The target is the phosducin domain of Phosducin-like protein 2 from Drosophila melanogaster.

Target sequence: QRDKKIDDMSLDELDELEDSEDEAVLEQYRQRRIAEMRATAEKARFGSVREISGQDYVNEVTKAGEGIWVVLHLYANGVPLCALIHHHMQQLAVRFPQTKFVRSVATTCIPNFPEKNLPTIFIYHEGALRKQYIGPLELRGDKLTAEELEFMLGQAGAVPT

Starting nanobody, numbered sequentially along its chain: EVQLVESGGGLVQPGGSLTLSCAASGFIERHNIRAWYRQAPGKKRELVAYILLENIINYMKSVKGRFTISRDNAKNSVYLQMNSLRAEDTAVYYCAAWDISGEPDYWGQGTLVTVSS

A model of the two together, with the target as the first chain:
Amino acid sequence: QRDKKIDDMSLDELDELEDSEDEAVLEQYRQRRIAEMRATAEKARFGSVREISGQDYVNEVTKAGEGIWVVLHLYANGVPLCALIHHHMQQLAVRFPQTKFVRSVATTCIPNFPEKNLPTIFIYHEGALRKQYIGPLELRGDKLTAEELEFMLGQAGAVPT
Amino acid sequence: EVQLVESGGGLVQPGGSLTLSCAASGFIERHNIRAWYRQAPGKKRELVAYILLENIINYMKSVKGRFTISRDNAKNSVYLQMNSLRAEDTAVYYCAAWDISGEPDYWGQGTLVTVSS
Repeated sequence: QRDKKIDDMSLDELDELEDSEDEAVLEQYRQRRIAEMRATAEKARFGSVREISGQDYVNEVTKAGEGIWVVLHLYANGVPLCALIHHHMQQLAVRFPQTKFVRSVATTCIPNFPEKNLPTIFIYHEGALRKQYIGPLELRGDKLTAEELEFMLGQAGAVPT
Repeated sequence: EVQLVESGGGLVQPGGSLTLSCAASGFIERHNIRAWYRQAPGKKRELVAYILLENIINYMKSVKGRFTISRDNAKNSVYLQMNSLRAEDTAVYYCAAWDISGEPDYWGQGTLVTVSS
């Protein structure tokens, strides 16, 4: 009964178990669960930048799936750097089909989001925000290359290095 | 299960100041927008200010320069400092929170601010 319960536990649930359990057994279960999550993420095949809106956020971003990295681009039409970011992300989405790339018009997510803060990139893993890049200065302005964006995403964990 | 509780409303003379506080309890998403709305009698509820994360802030035009929104994540609280109050600022002020899903998920009960001589 305990073994069946432990096999069903999430990583967070395993971390909350008291030290009265055999530490070697708990570490074995933890490592097995991590390997299962990695295998699931490696099977994911996205391949493009999906357009969403604020109402899609929970289903597409925070509940994207175990082990899935999500790169969310908040943008506005008519902002040149947003178009550049989208162009780079389309290329990266093909190269890294295990990473979920989405974009949304920012004002569908955040009322009156200031244009000066666009583009904004949020990076999630399993519902948790891991990294953020807000506005042109954090994204190197109009000089950003696909290789530089790939490096930044890799440093955050969203693509392999 | 998230509860937002406002405090700090009251009666104040024109030109005066008030600080509104909003404490959150329950499950709080780390990546959320905290906002103040207000509703004057006979008017629609309107967005006064929001703060996303710790540094993306927006105000409605009529309060910019007079009101300041801030947050303290250690206390799960958001504040609205209101200076140079005017009669048209009279309203019930509501604290709100959401996680960039387009509209608030959670609302407080409201706190009345009356600006009258």

None of these binders has been made or tested, so every structure and binding effect is a prediction.

We begin with H31F/D99G in the binder, whose H31 rests against target L129 while D99 both packs against and hydrogen-bonds to target Y57. So, this variant versus the starting design: it is predicted to bind far more weakly. No reliable pose emerges. Losing the grip on Y57 may matter, but we cannot separate the substitutions.

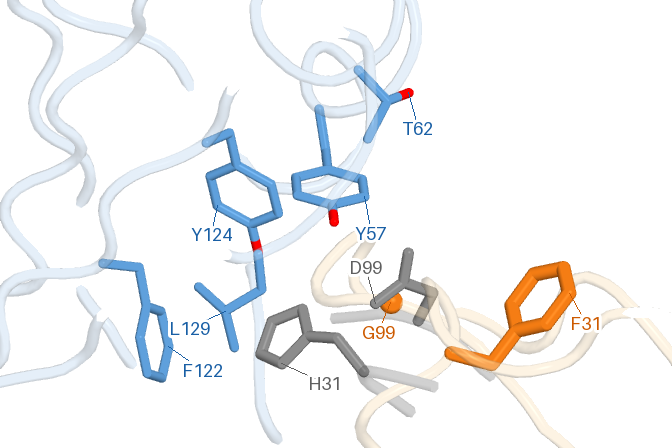
H31F/D99G near target Y57 and L129, with old side chains gray, new ones orange and target residues blue. Dashes in these pictures mark polar contacts in a single prediction; the discussion ignores those that don't recur across predictions.

Next comes I100L, in CDR3, where isoleucine sits among target Y57, C109, I110 and F122. Compared with the starting design, it produces far tighter predicted binding and becomes the template, our best design so far. Leucine trades target I110 for L74, while binder R30 and Y50 gain hydrogen bonds to the target backbone. Branching farther from the main chain plausibly suits this hydrophobic pocket, at least with these neighbors.

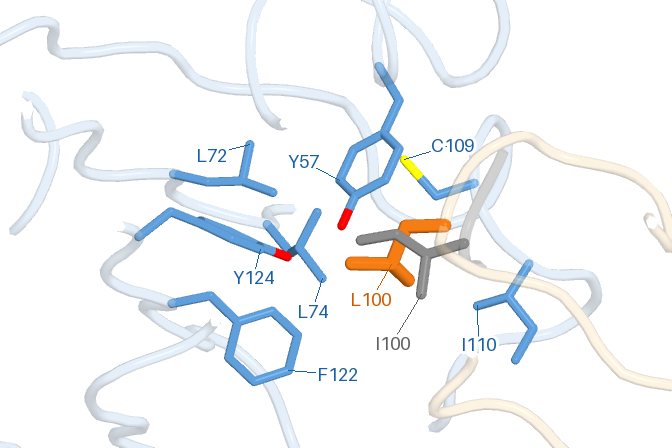
I100L among target Y57, L74, C109, I110 and F122.

Now take N32Y/L53P/E103D. Binder N32 grazes target L129, L53 lies against target F122 and L129, and E103 has no lasting partner. Here the substitutions sharply lower predicted binding. The model cannot place the binder convincingly; proline may distort CDR2, though it is not tried alone.

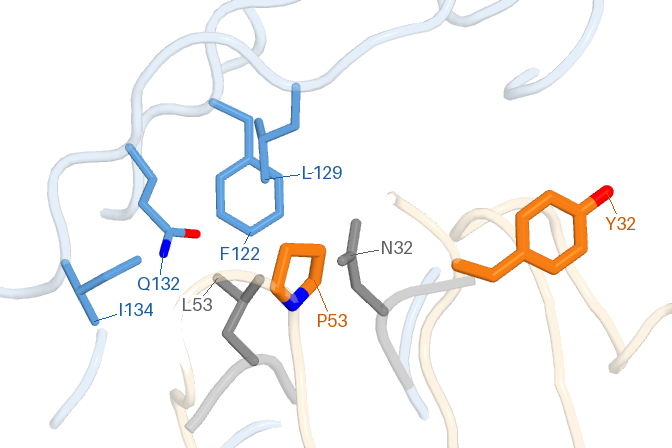
N32Y and L53P near target F122, L129, Q132 and I134.

Binder I57 only brushes target P114. If we introduce I57T, what we see is roughly steady predicted binding, and the template stays. Threonine makes no persistent contact, and gains in packing elsewhere may offset the hydrogen bonds that binder Y50 loses.

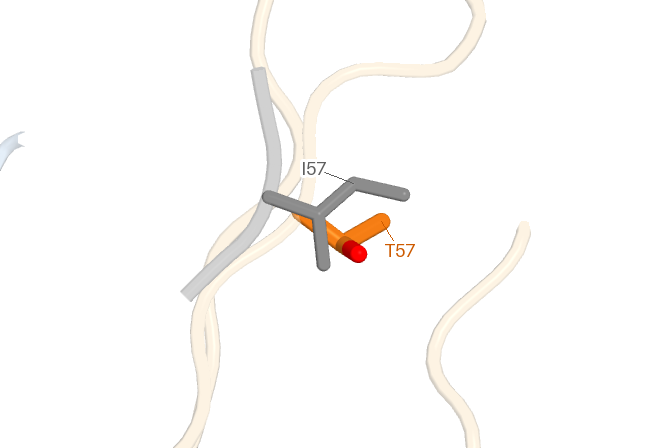
I57T, with no target residue close enough to draw.

In N58T/D99I/G102W, each original residue makes a hydrogen bond: N58 to the backbone of target N112, D99 to target Y57, and G102, backbone to backbone, with target C109. So, this variant versus the template: modelled binding is much weaker. The binder docks differently, with T58 free, I99 bonding through its backbone to target D142, and W102 against target E115 and K116. The original bonds probably help set the orientation.

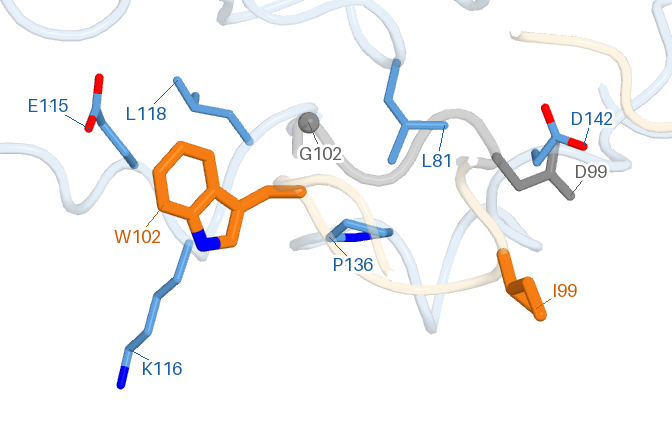
D99I and G102W near target E115, K116 and D142, with the old binder laid onto the new pose.

Consider L53G/E103D/P104S, where only L53 has steady partners, target F122 and L129. Compared with the template, it produces far looser predicted binding. There is no dependable pose to inspect, but removing leucine from a hydrophobic patch is the natural suspect.

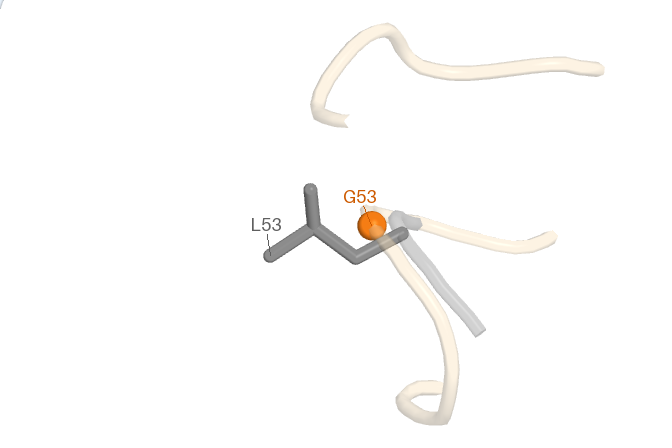
L53G, with the old binder laid onto the new pose and no target residue close enough to draw.

We turn to I28T/N55S/N58S. Binder I28 has no stable contact, N55 skims target N117 and I134, and N58 bonds to the backbone of target N112. Here the substitutions raise predicted binding, and all join the template. Both serines preserve the earlier contacts, T28 stays free, and binder R30 lets go of target G127. These contacts do not explain the gain.

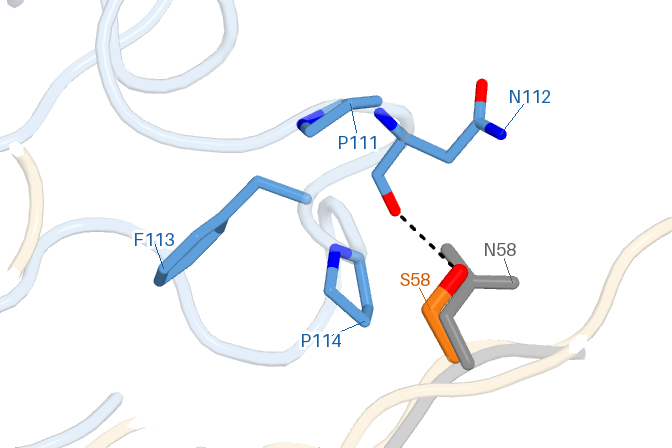
N58S beside target P111, N112, F113 and P114.

Binder I33 leans on target I110, and L100 occupies the pocket of target Y57, L74, C109 and F122. If we introduce I33F/L100I, what we see is about the same computed binding, so we keep the template. F33 still meets I110, while I100 touches target F122 and L129. Undoing I100L might have been costly; perhaps phenylalanine compensates, along with new packing by binder L52 and S101.

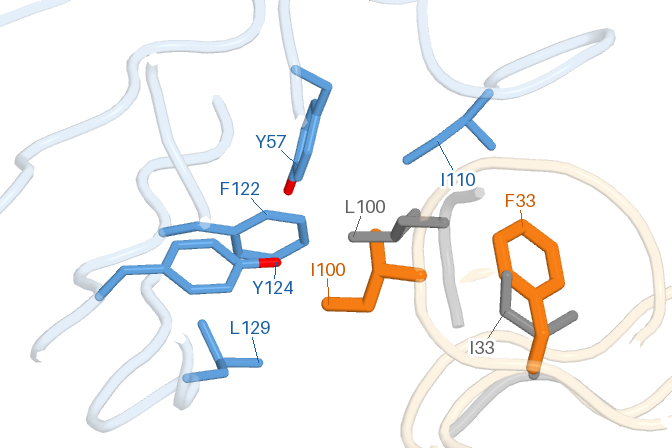
I33F/L100I near target Y57, I110, F122 and L129, with the old binder laid onto the new pose.

The next trial is E54Q/I57T, where E54 has no regular partner and I57 grazes target P114. So, this variant versus the template: it is expected to bind more weakly. Contacts at both positions are unchanged. Binder L100 loses target L74, but other contacts form, leaving the cause unclear.

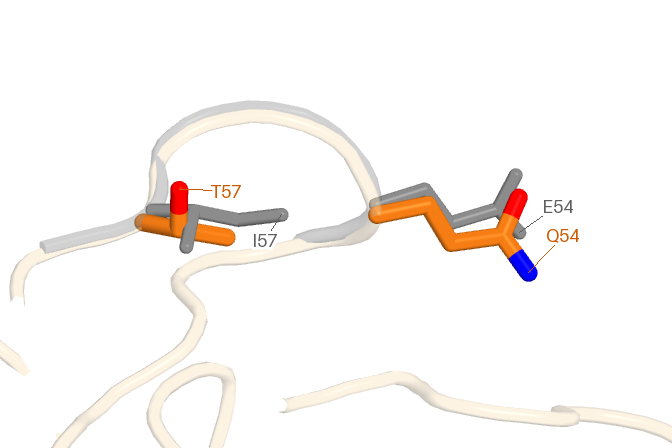
E54Q/I57T, with no target residue near enough to show.

I56D changes a CDR2 residue nestled among target F113, P114, N117 and I134. Compared with the template, it produces much looser predicted binding. The binder adopts another pose, with D56 hydrogen-bonded to target H87. Burying a charge in the original, largely nonpolar site would probably be too costly.

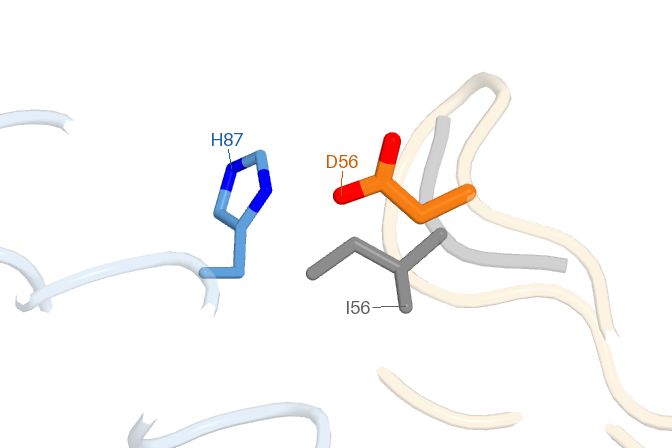
I56D and target H87, with the old binder laid onto the new pose.

With N32M, we replace a CDR1 residue that lightly touches target L129. Here the substitution keeps predicted binding about steady, and we leave it behind. Methionine finds no lasting partner, and contacts elsewhere come and go, suggesting this side chain contributes little directly.

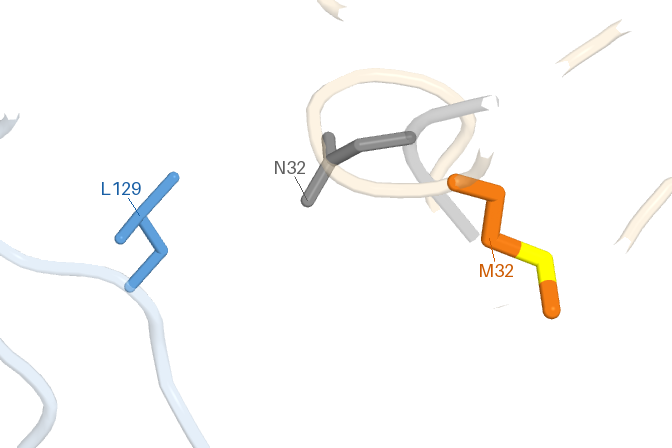
N32M near target L129.

Binder N32 and I57 just reach target L129 and P114, respectively. If we introduce N32P/I57T, what we see in the prediction is probably looser binding. P32 has no steady contact, and T57 still brushes P114. Binder S101 picks up target Y57, but D99 loses its hydrogen bond there and L100 loses target L74, changes whose net effect is hard to judge.

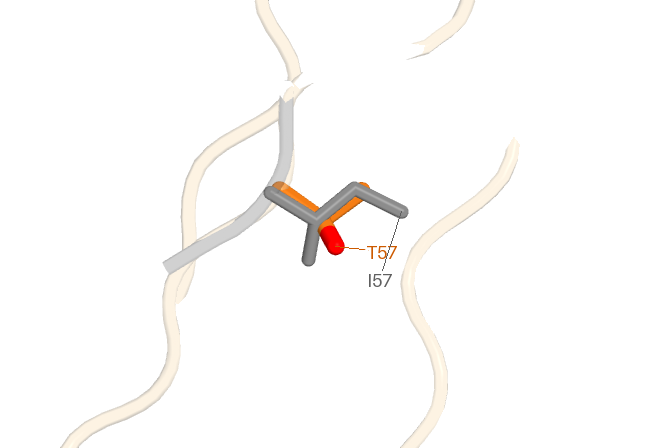
I57T, with no target residue within drawing range.

Now we pair N32P/E54Q, again starting from N32 grazing target L129 and E54 unengaged. So, this variant versus the template: it is predicted to bind slightly more tightly, and it becomes the template. Neither new residue holds the target. Binder D99, L100 and S101 shift as in the previous trial, so those shifts cannot explain the difference. Binder W98 also settles against target P111, which may help.

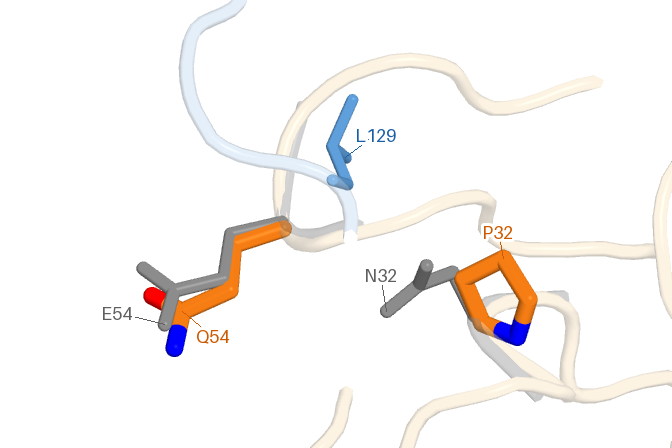
N32P/E54Q with target L129.

In I57T/S58N, the isoleucine skims target P114 and the serine bonds to the backbone of target N112. Compared with the template, the pair produces far looser modelled binding. Both contacts survive, but binder L47, L52 and S101 lose their packing on target P111, F122 and Y57, respectively. The binder may sit less snugly. Each new residue is tolerated in an earlier design, so context seems to matter.

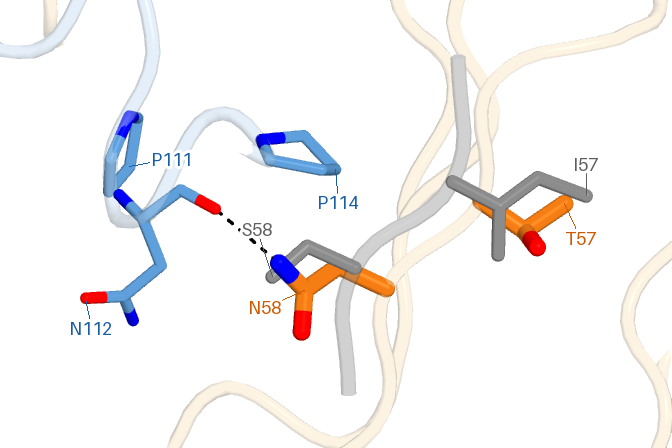
I57T/S58N beside target P111, N112 and P114.

Next is I33F/Y50M/S58F. Binder I33 and Y50 press on target I110, while Y50 and S58 bond to the backbone of target P111 and N112, respectively. Here the substitutions greatly lower predicted binding. No trustworthy pose is found. F33 appears earlier in a tolerated pair, so suspicion falls on the lost hydroxyls and the added bulk at position 58.

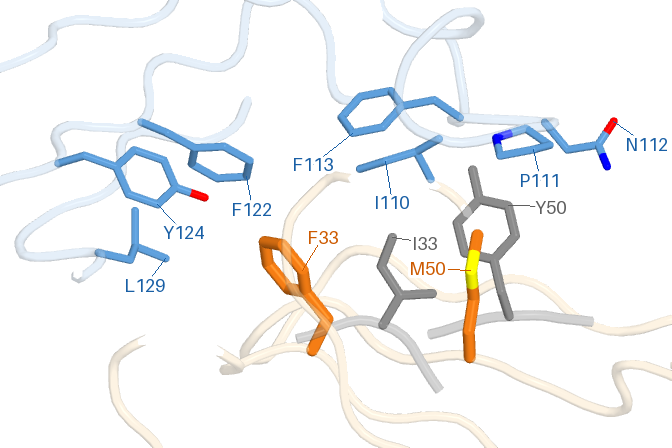
I33F and Y50M near target I110, P111, N112 and F122.

In the template, binder D99 still lies against target Y57, without its hydrogen bond. If we introduce D99L, what we see is looser predicted binding. Leucine keeps that contact, but binder S101 loses Y57, and Y50 gives up its bond to target P111 while gaining packing on N112. Aspartate may support the loop's shape in a way that leucine cannot.

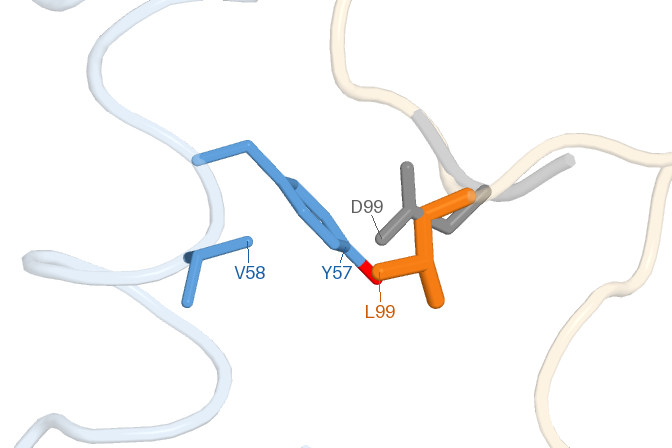
D99L beside target Y57 and V58.

The best design overall carries I28T/N32P/E54Q/N55S/N58S/I100L. It has a confidently modelled interface and is predicted to bind far more tightly than the starting nanobody.

Its sequence: EVQLVESGGGLVQPGGSLTLSCAASGFTERHPIRAWYRQAPGKKRELVAYILLQSIISYMKSVKGRFTISRDNAKNSVYLQMNSLRAEDTAVYYCAAWDLSGEPDYWGQGTLVTVSS

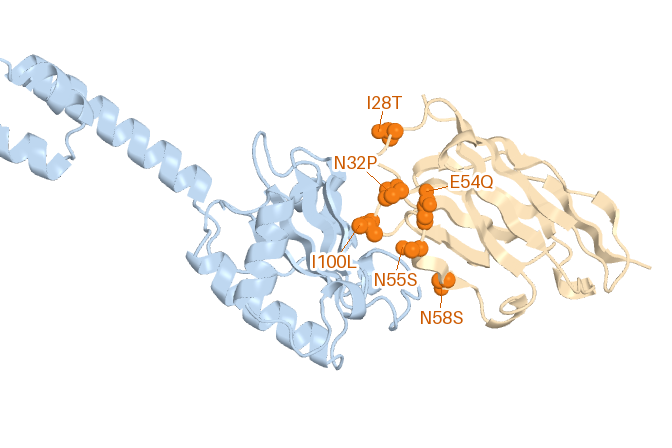
The final complex, with the target pale blue, the binder pale orange and side chains that differ from the start as orange spheres.

So what does this target want from a binder? The predictions favor hydrophobic packing, held in register by hydrogen bonds to the target backbone. The clearest gain is leucine at binder position 100, against target Y57, C109, I110 and F122. They also favor nonpolar I56 against target F113 and I134 and, on less direct evidence, L53 against target F122 and L129. Binder I33, L47, L52 and W98 cover target I110 and P111.

Around that core, the favored design keeps binder Y50, a small polar S58 and G102 bonded to the backbone of target P111, N112 and C109, respectively, with aspartate preferred over leucine at position 99. The predictions argue against aspartate at position 56. From combined substitutions only, they also caution against proline or glycine at 53, bulky aromatics at 58 or 102, losing the hydroxyl at 50, and pairing I57T with other changes.